# Swaps in a minibinder against a copper(I)-binding protein

The target was a copper(I)-binding protein from Roseobacteraceae.

Target sequence: MRLFQAAAILVAATPALAHDYAVGGITVDHPFVFATPPGAPVAGGYMTITNEGADDVLLSAEIPEEVAGIVQLHEMTNEDGVMRMSEVAGGIELPSGETVTLAQGGLHVMFMNLAGPLEEGAEIPATLTFRDAGRLDVVFDVEARGARDGAGHGGMDHESGTAPASR

Starting binder: DEDYEYIGYMLKRNPDGSITAIILYMSKDGKVKSTSEPVDPKEYEKYFDEDDEFYEIFPPPRQ

The two are predicted to dock like this:
Amino acid sequence: MRLFQAAAILVAATPALAHDYAVGGITVDHPFVFATPPGAPVAGGYMTITNEGADDVLLSAEIPEEVAGIVQLHEMTNEDGVMRMSEVAGGIELPSGETVTLAQGGLHVMFMNLAGPLEEGAEIPATLTFRDAGRLDVVFDVEARGARDGAGHGGMDHESGTAPASR
Amino acid sequence: DEDYEYIGYMLKRNPDGSITAIILYMSKDGKVKSTSEPVDPKEYEKYFDEDDEFYEIFPPPRQ
């Protein structure tokens, strides 16, 4: 039986407008991931982290293995027109007094070896580990990707040759 | 059968109107690498909303 202090003290009786999460001086806002098309082996998770405490580092994120086999912190960089994605093995630095945004094209959580599609409206429990502030349980909300839901199929008019429409 | 296996790609729309594919690979132990190559904007522009610079990973089925 695993014993861990899951009682990250949820003492703050804050009514949640959204999934606002806090530990020590760190606040995490809006953890989310876009719903994936069928067959997607990976997905990117995003959030905004505000650190009002001392310098800290987001070391890792964990989600259930039955959702994704590997979870890493990644960054995307543009080096003179060459885009590169790599793991941030030392973690994401959270300077005192600053807000760090995990967003497309930059820092993100990468869910890999997905067991199945991530469907809009699902919730993925996760634990974030900060070097100094400790562990924080959050939920990644699976959200629809804008108007481009069918983009993988070319965004075509799906009139499907409508024999019925004329009859 | 290689150390790295294709796992998907992202698209980036550049300010000059070109589109770059960032192709992702992963090893069995979870190491990631990527390559970049230009793609035909006429075939890929449809994946972007008006304001998007990036289209998230959209892997085709593996062969």

Every structure and effect described here came from a computer prediction of the interface, not from measurement.

## The helix and the strand edges

The first mutant combined Lys46Asp, Asp49Gly and Asp52Ala. The binder's helical Lys46 had grazed target Ala151, its loop residue Asp49 had brushed target Gly146 and Arg148, and its Asp52 had no lasting partner. This binder was predicted to bind about as avidly as the starting design, which remained the working design. None of the new residues held a contact, suggesting that the old ones had contributed little.

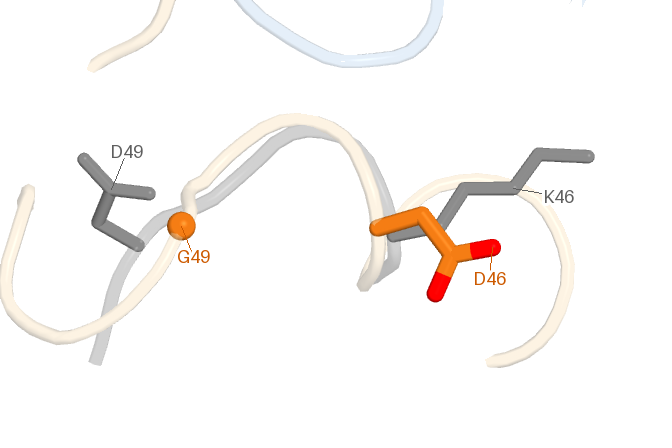
Asp49Gly and Lys46Asp, with the old binder laid onto the new pose, old side chains gray and new ones orange; target residues, blue in other close-ups, are too distant to appear. Throughout, dashed lines are the polar contacts of just the one model drawn; the text goes by what most predictions agree on, which may be fewer bonds.

Ser34Arg replaced a third-strand serine that hydrogen-bonded to the backbone of target Met85. The computed effect on binding was negative, and the binder could not be placed reliably. A long, charged arginine probably could not reproduce the close approach of a small hydroxyl to that backbone.

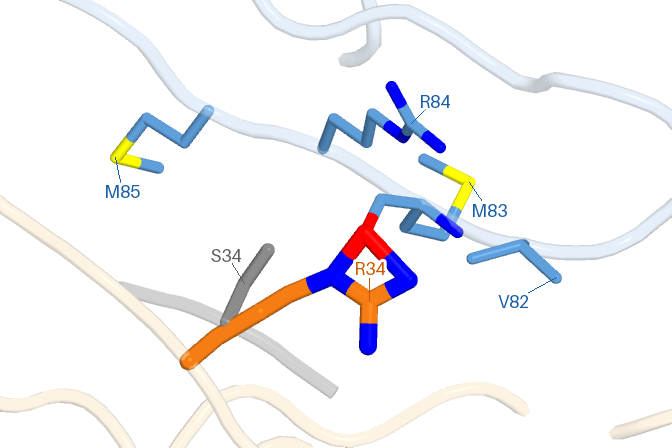
Ser34Arg beside target Val82, Met83, Arg84 and Met85.

Glu56Ala removed a fourth-strand glutamate that hydrogen-bonded to target Tyr46. In this mutant, the binder's predicted hold was essentially unchanged. Ala56 made a backbone hydrogen bond to target Arg145, which may have offset the loss.

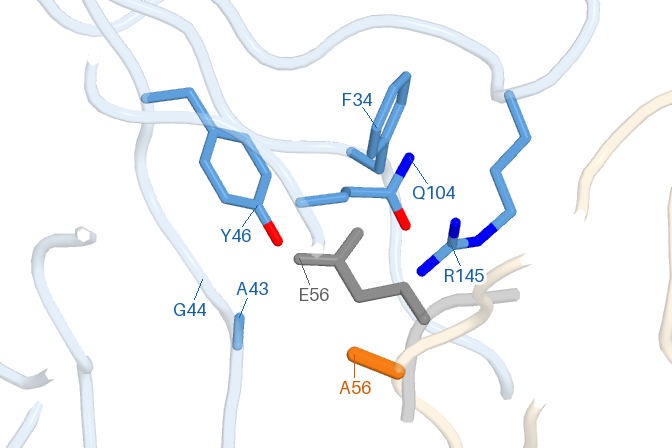
Glu56Ala near target Tyr46, Gln104 and Arg145.

Gly30Glu, Tyr55Leu and Glu56Asp came together. The old residues had, respectively, made a backbone hydrogen bond to target Gln72, leaned on target Arg145 and bonded to target Tyr46. The mutant was expected to bind about as well as the working design. Glu30 kept the backbone bond and reached target Ile70, Leu55 retained the arginine contact, and the shorter Asp56 only skimmed target Tyr46 and Gln104. Again, the bond to that tyrosine looked dispensable.

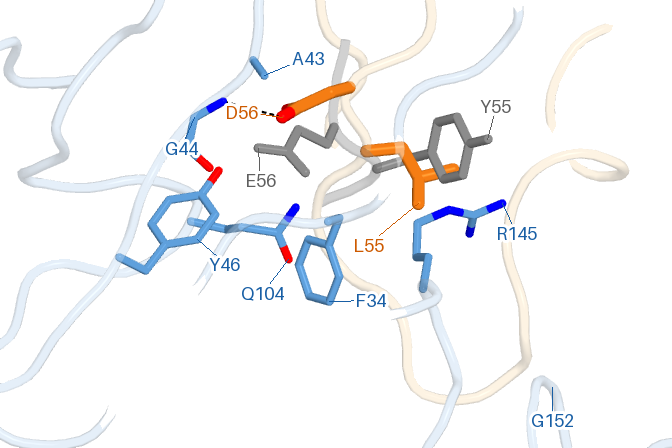
Glu56Asp and Tyr55Leu near target Tyr46, Gln104 and Arg145.

Lys46Ser, Tyr47Glu and Tyr55Met changed two helix residues lying loosely near target Ala151, plus the tyrosine against target Arg145. The modelled effect was neutral. Both helix positions lost their faint contacts, while Met55 still lay against the arginine. As with leucine, a nonaromatic hydrophobic side chain seemed sufficient there.

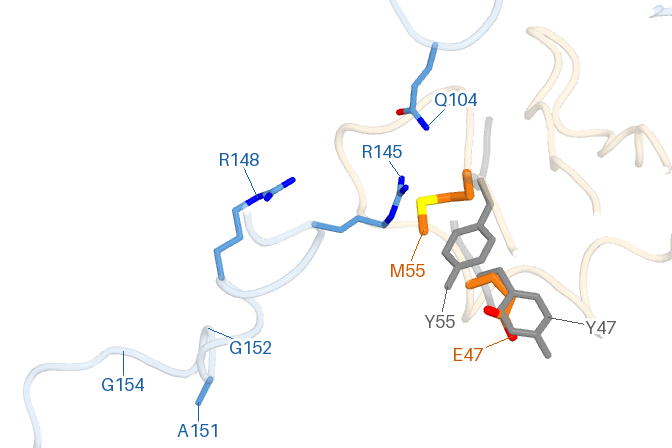
Tyr55Met and Tyr47Glu with target Arg145, Arg148 and Ala151.

## The sheet face and the C-terminal loop

Gly8Met and Tyr9Met in the first strand were combined with Pro60Lys in the C-terminal loop. None of the old residues had consistently touched the target. The predicted hold was far stronger, and this mutant became the working design.

Met8 settled against target Val42, Lys60 met target Gly154, and Met9 found no partner. As the binder repositioned, its Val32 reached target Ser86, its Phe58 reached target Ala40, and its Glu56 switched from target Tyr46 to Gln104. Binder Phe54 left target Met83, and binder Tyr55 left target Arg145. Adding nonpolar surface where glycine offered none was a plausible source of the gain, but no mutant separated the three swaps.

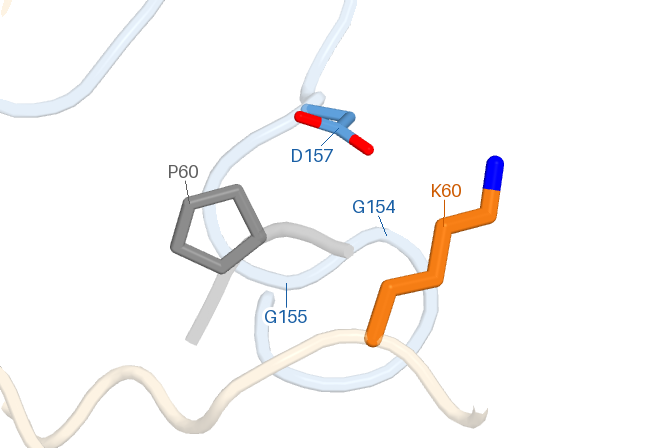
Pro60Lys near target Gly154, Gly155 and Asp157, with the old binder laid onto the new pose.

Next came Tyr47Glu, Phe54Ser and Pro59Ile. The tyrosine had grazed target Arg148, the phenylalanine had covered target Gln104 and Gly105, and the proline had rested on target Pro41. This binder was predicted to bind far less avidly than the working design, and no trustworthy arrangement emerged. Since Tyr47Glu had appeared in a neutral mutant, losing the aromatic ring or the rigid proline was the likelier cause.

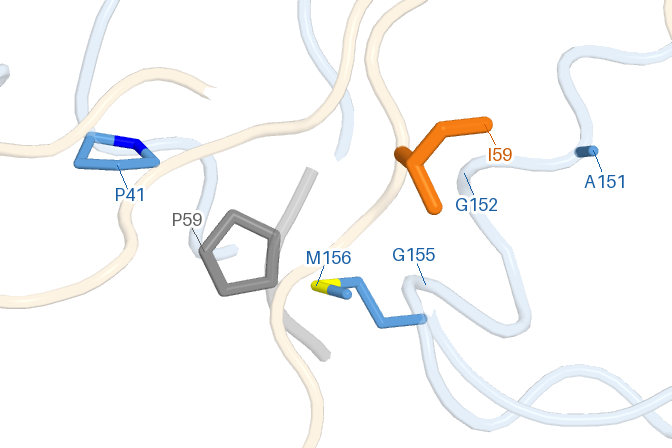
Pro59Ile near target Pro41 and Met156, with the mutant laid onto the earlier pose.

Ile22Leu altered a second-strand residue nestled against target Met76 and Met83. Its computed effect on binding was positive, and the swap was carried forward. Leu22 kept both methionines and also reached target Arg84 and Met85. Elsewhere, binder Met8 gained target Met85 and binder Ser36 gained target Val82. Leucine is the same size as isoleucine but branches farther from the backbone, so shape probably decided the fit to this methionine-rich patch.

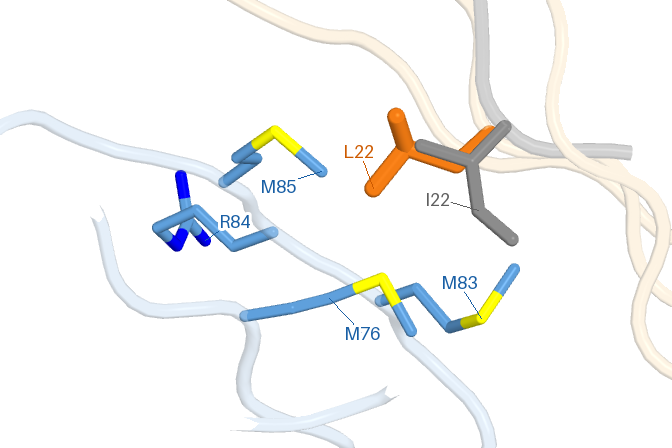
Ile22Leu against target Met76, Met83, Arg84 and Met85.

## The loops and the polar rim

Asp52Glu lengthened a loop residue that by now formed a salt bridge with target Arg148. The modelled hold stayed about the same, and the swap was set aside. Glu52 lost the bridge and only brushed target Arg145, suggesting that this charge pair was worth little.

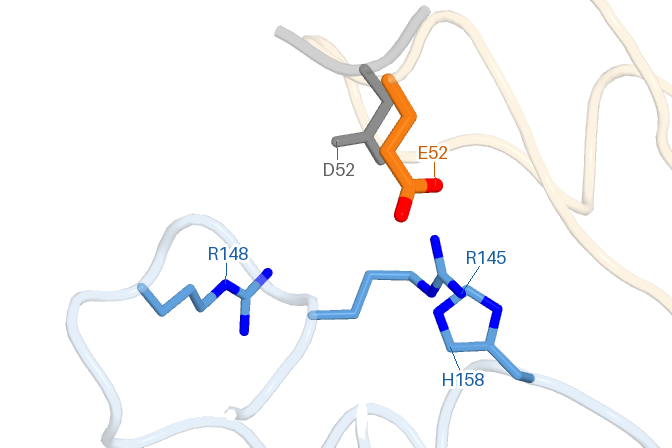
Asp52Glu with target Arg145, Arg148 and His158.

Ser34Ala, Phe58Tyr and Lys60Thr followed. The serine had bonded to the backbone of target Met85, the phenylalanine had sat among target Pro37, Ala40, Pro41 and Val42, and the lysine no longer had a regular partner. The mutant was expected to bind much less avidly than the working design. Ala34 lost the hydrogen bond, Thr60 stayed free, and Tyr58 bonded to target Arg145 but left target Pro41 and Val42. Either removing the serine hydroxyl or adding a hydroxyl at a nonpolar patch could have been responsible.

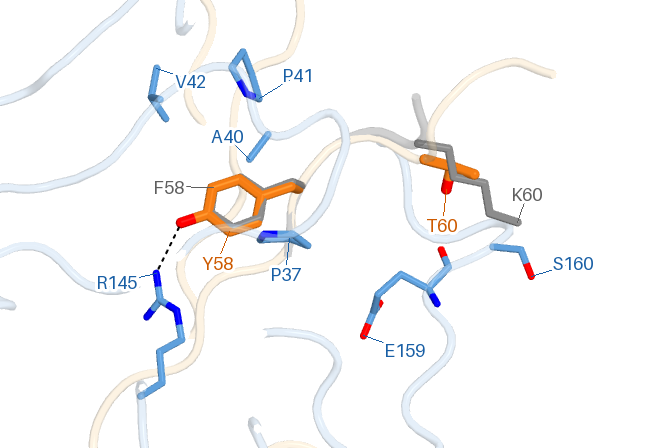
Phe58Tyr and Lys60Thr with target Pro37, Ala40, Pro41, Val42 and Arg145.

Gly30Asn added a side chain where the binder made a backbone hydrogen bond to target Gln72. The predicted effect was neutral. Like glutamate earlier, Asn30 preserved the bond and touched target Ile70, so that bond apparently did not require glycine.

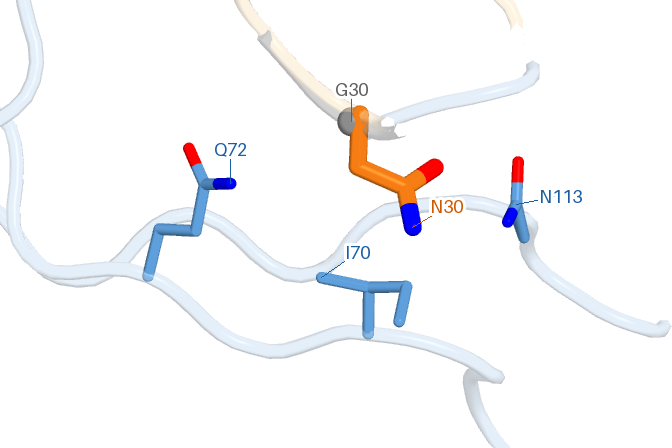
Gly30Asn beside target Ile70, Gln72 and Asn113.

Glu5Arg, Ile7Val, Asp52Glu and Glu56Pro were made together. In the binder, Glu5 had been unengaged, Ile7 had touched target Pro41 and Val42, Asp52 had paired with target Arg148, and Glu56 had bonded to target Gln104 and paired with target Arg145. The computed hold was stronger, and all four swaps entered the working design.

Arg5 made no lasting contact, and Val7 kept isoleucine's partners. Target Arg145 now formed a salt bridge with binder Glu52 and lay against binder Pro56 and Tyr55, while binder Pro61 reached target Pro38. Proline may have stiffened this stretch and freed the arginine for a new partner. Asp52Glu alone had been neutral, so the gain presumably needed at least one other swap.

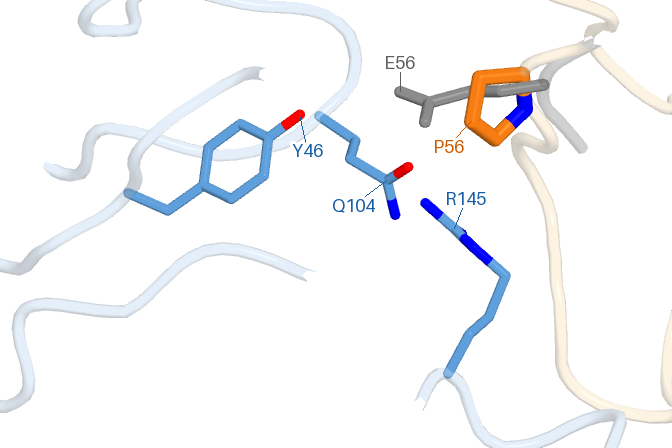
Glu56Pro near target Tyr46, Gln104 and Arg145.

## The second strand and the aromatic contacts

Tyr25Arg, Met26Arg and Asp49Glu replaced a tyrosine without a target partner, a methionine against target Val42 and Met112, and an aspartate skimming target Gly146 and Ala147. This binder was predicted to bind about as avidly as the working design and was not kept. Arg25 stayed free, Arg26 retained target Met112 and hydrogen-bonded to target Asn113, and Glu49 formed a salt bridge with target Arg148. Arginine's long aliphatic stem may have partly stood in for methionine, but the added polar contacts brought no evident gain.

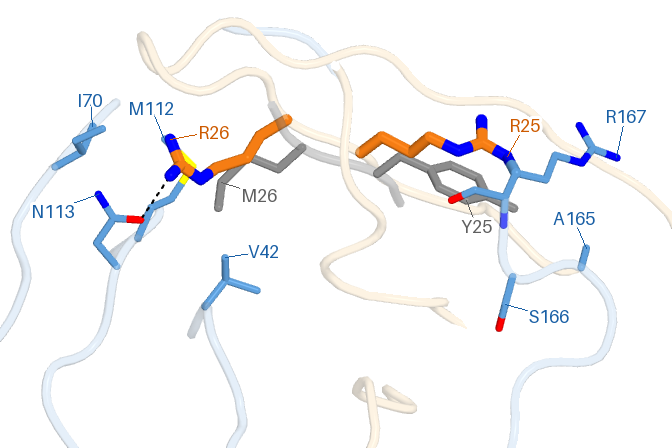
Met26Arg and Tyr25Arg with target Val42, Met112 and Asn113.

Ala21Asp, Tyr47Val and Phe58Ile changed residues that had, respectively, grazed target Met83, grazed target Met156 and pressed against target Pro37, Ala40 and Val42. The modelled effect was strongly negative. Asp21 remained marginal, Val47 lost contact, and Ile58 reached only target Ala40 and Pro41. Binder Tyr55, Pro59 and Pro61 also lost contacts. The phenyl ring may have seated that whole segment, although aspartate in a strand could also have disturbed the fold.

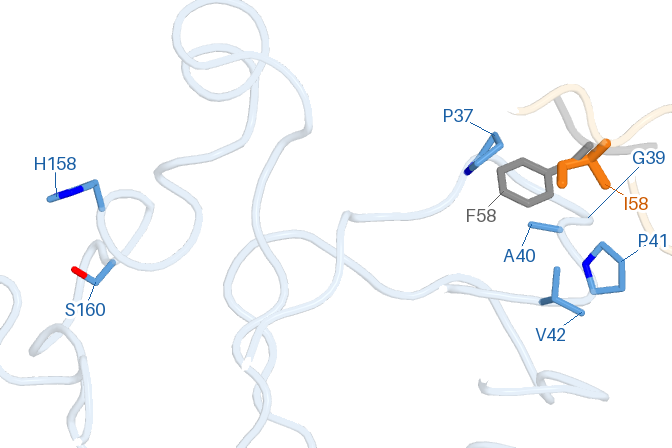
Phe58Ile near target Pro37, Ala40, Pro41 and Val42.

Another mutant carried Ala21Met, Glu50Asp, Phe54Leu and Lys60His. The alanine had brushed target Met83, the phenylalanine had lain against target Met76, Gln104 and Gly105, and the other two had no persistent contacts. The predicted hold was far weaker, with no dependable placement to inspect. As in the mutant containing Phe54Ser, loss of the flat ring was a reasonable but unproven explanation.

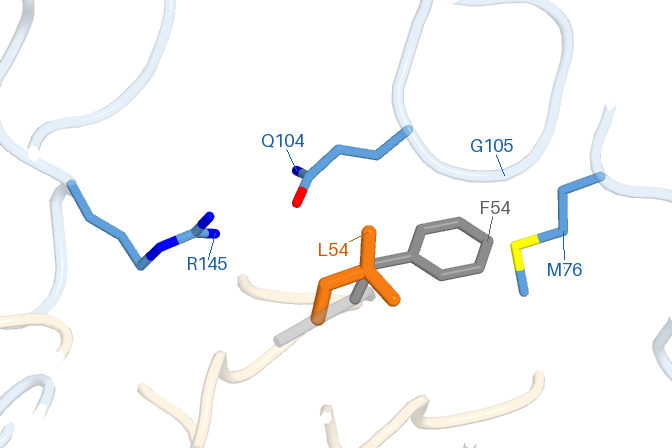
Phe54Leu near target Met76, Gln104 and Gly105, with the mutant laid onto the earlier pose.

Val7Phe, Leu22Val and Met26Lys altered three sheet residues. The valine had touched target Pro41 and Val42, the leucine target Met76 and Met83 through Met85, and the methionine target Val42 and Met112. The mutant was expected to bind far less avidly than the working design, and its position on the target was uncertain. Phenylalanine may have crowded position 7, or valine fallen short at 22. Charge at 26 was a weaker explanation, since arginine had been tolerated.

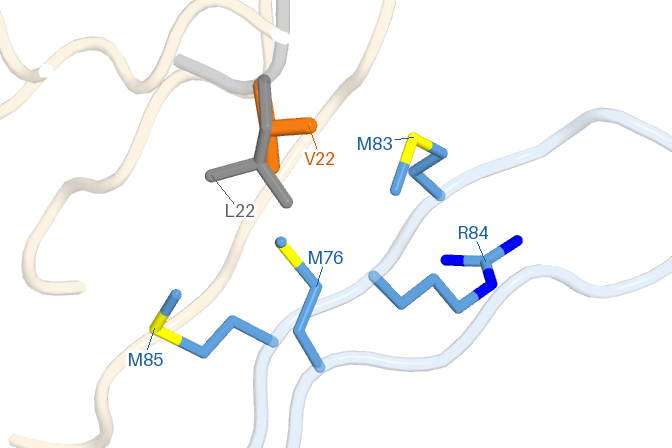
Leu22Val against target Met76, Met83, Arg84 and Met85.

Ala21Glu, Tyr25Phe, Gly30Ala and Phe58Met were combined. The alanine had skimmed target Met83, the tyrosine had been free, the glycine had bonded to target Gln72, and the phenylalanine had covered target Pro37, Ala40 and Val42. The computed effect was strongly negative, leaving no credible contacts to read. Positions 25 and 30 had accepted other residues, so suspicion fell on 21 and 58, neither of which was ever changed alone.

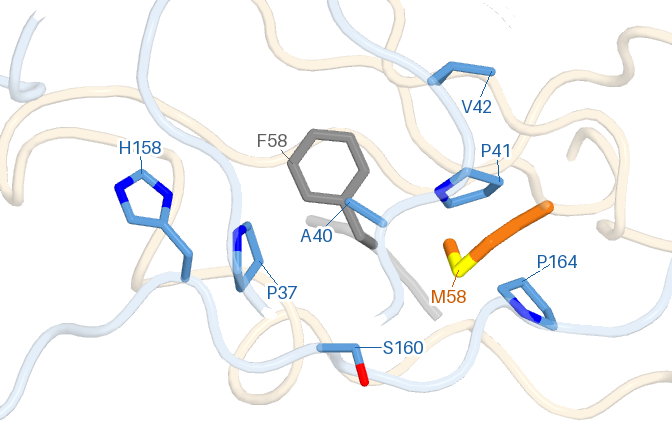
Phe58Met near target Pro37, Ala40, Pro41 and Val42, with the mutant laid onto the earlier pose.

## The interface as a whole

The best design carried Glu5Arg, Ile7Val, Gly8Met, Tyr9Met, Ile22Leu, Asp52Glu, Glu56Pro and Pro60Lys. It had a confidently modelled interface and was predicted to bind far better than the start.

Final binder: DEDYRYVMMMLKRNPDGSITALILYMSKDGKVKSTSEPVDPKEYEKYFDEDEEFYPIFPKPRQ

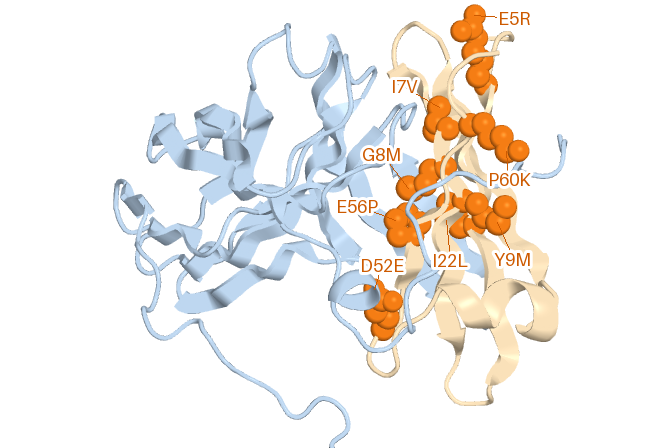
The final complex, with the target pale blue, the binder pale orange and side chains that differ from the start as orange spheres.

The predictions favored a nonpolar sheet face, with binder Val7, Met8, Met10, Leu22, Leu24 and Met26 covering the target's Val42 and its methionines 76, 83, 85 and 112. Leucine at 22 was the only gain traced to a single swap. Along the strand edge, the favored design kept small serines at binder positions 34 and 36, bonded to the target backbone. It also kept binder Phe54 against target Gln104 and Gly105, placed binder Phe58 on the target loop around Ala40, and gathered binder Glu52, Tyr55 and Pro56 around target Arg145.

Binder positions 30, 55 and 56 accepted varied side chains, and extra polar contacts at the rim were no guarantee of a predicted gain. The predictions argued against arginine at binder position 34 and, on the evidence of combined swaps only, against replacing binder Phe54, Phe58 or Pro59, enlarging Val7 or Ala21, or shortening Leu22.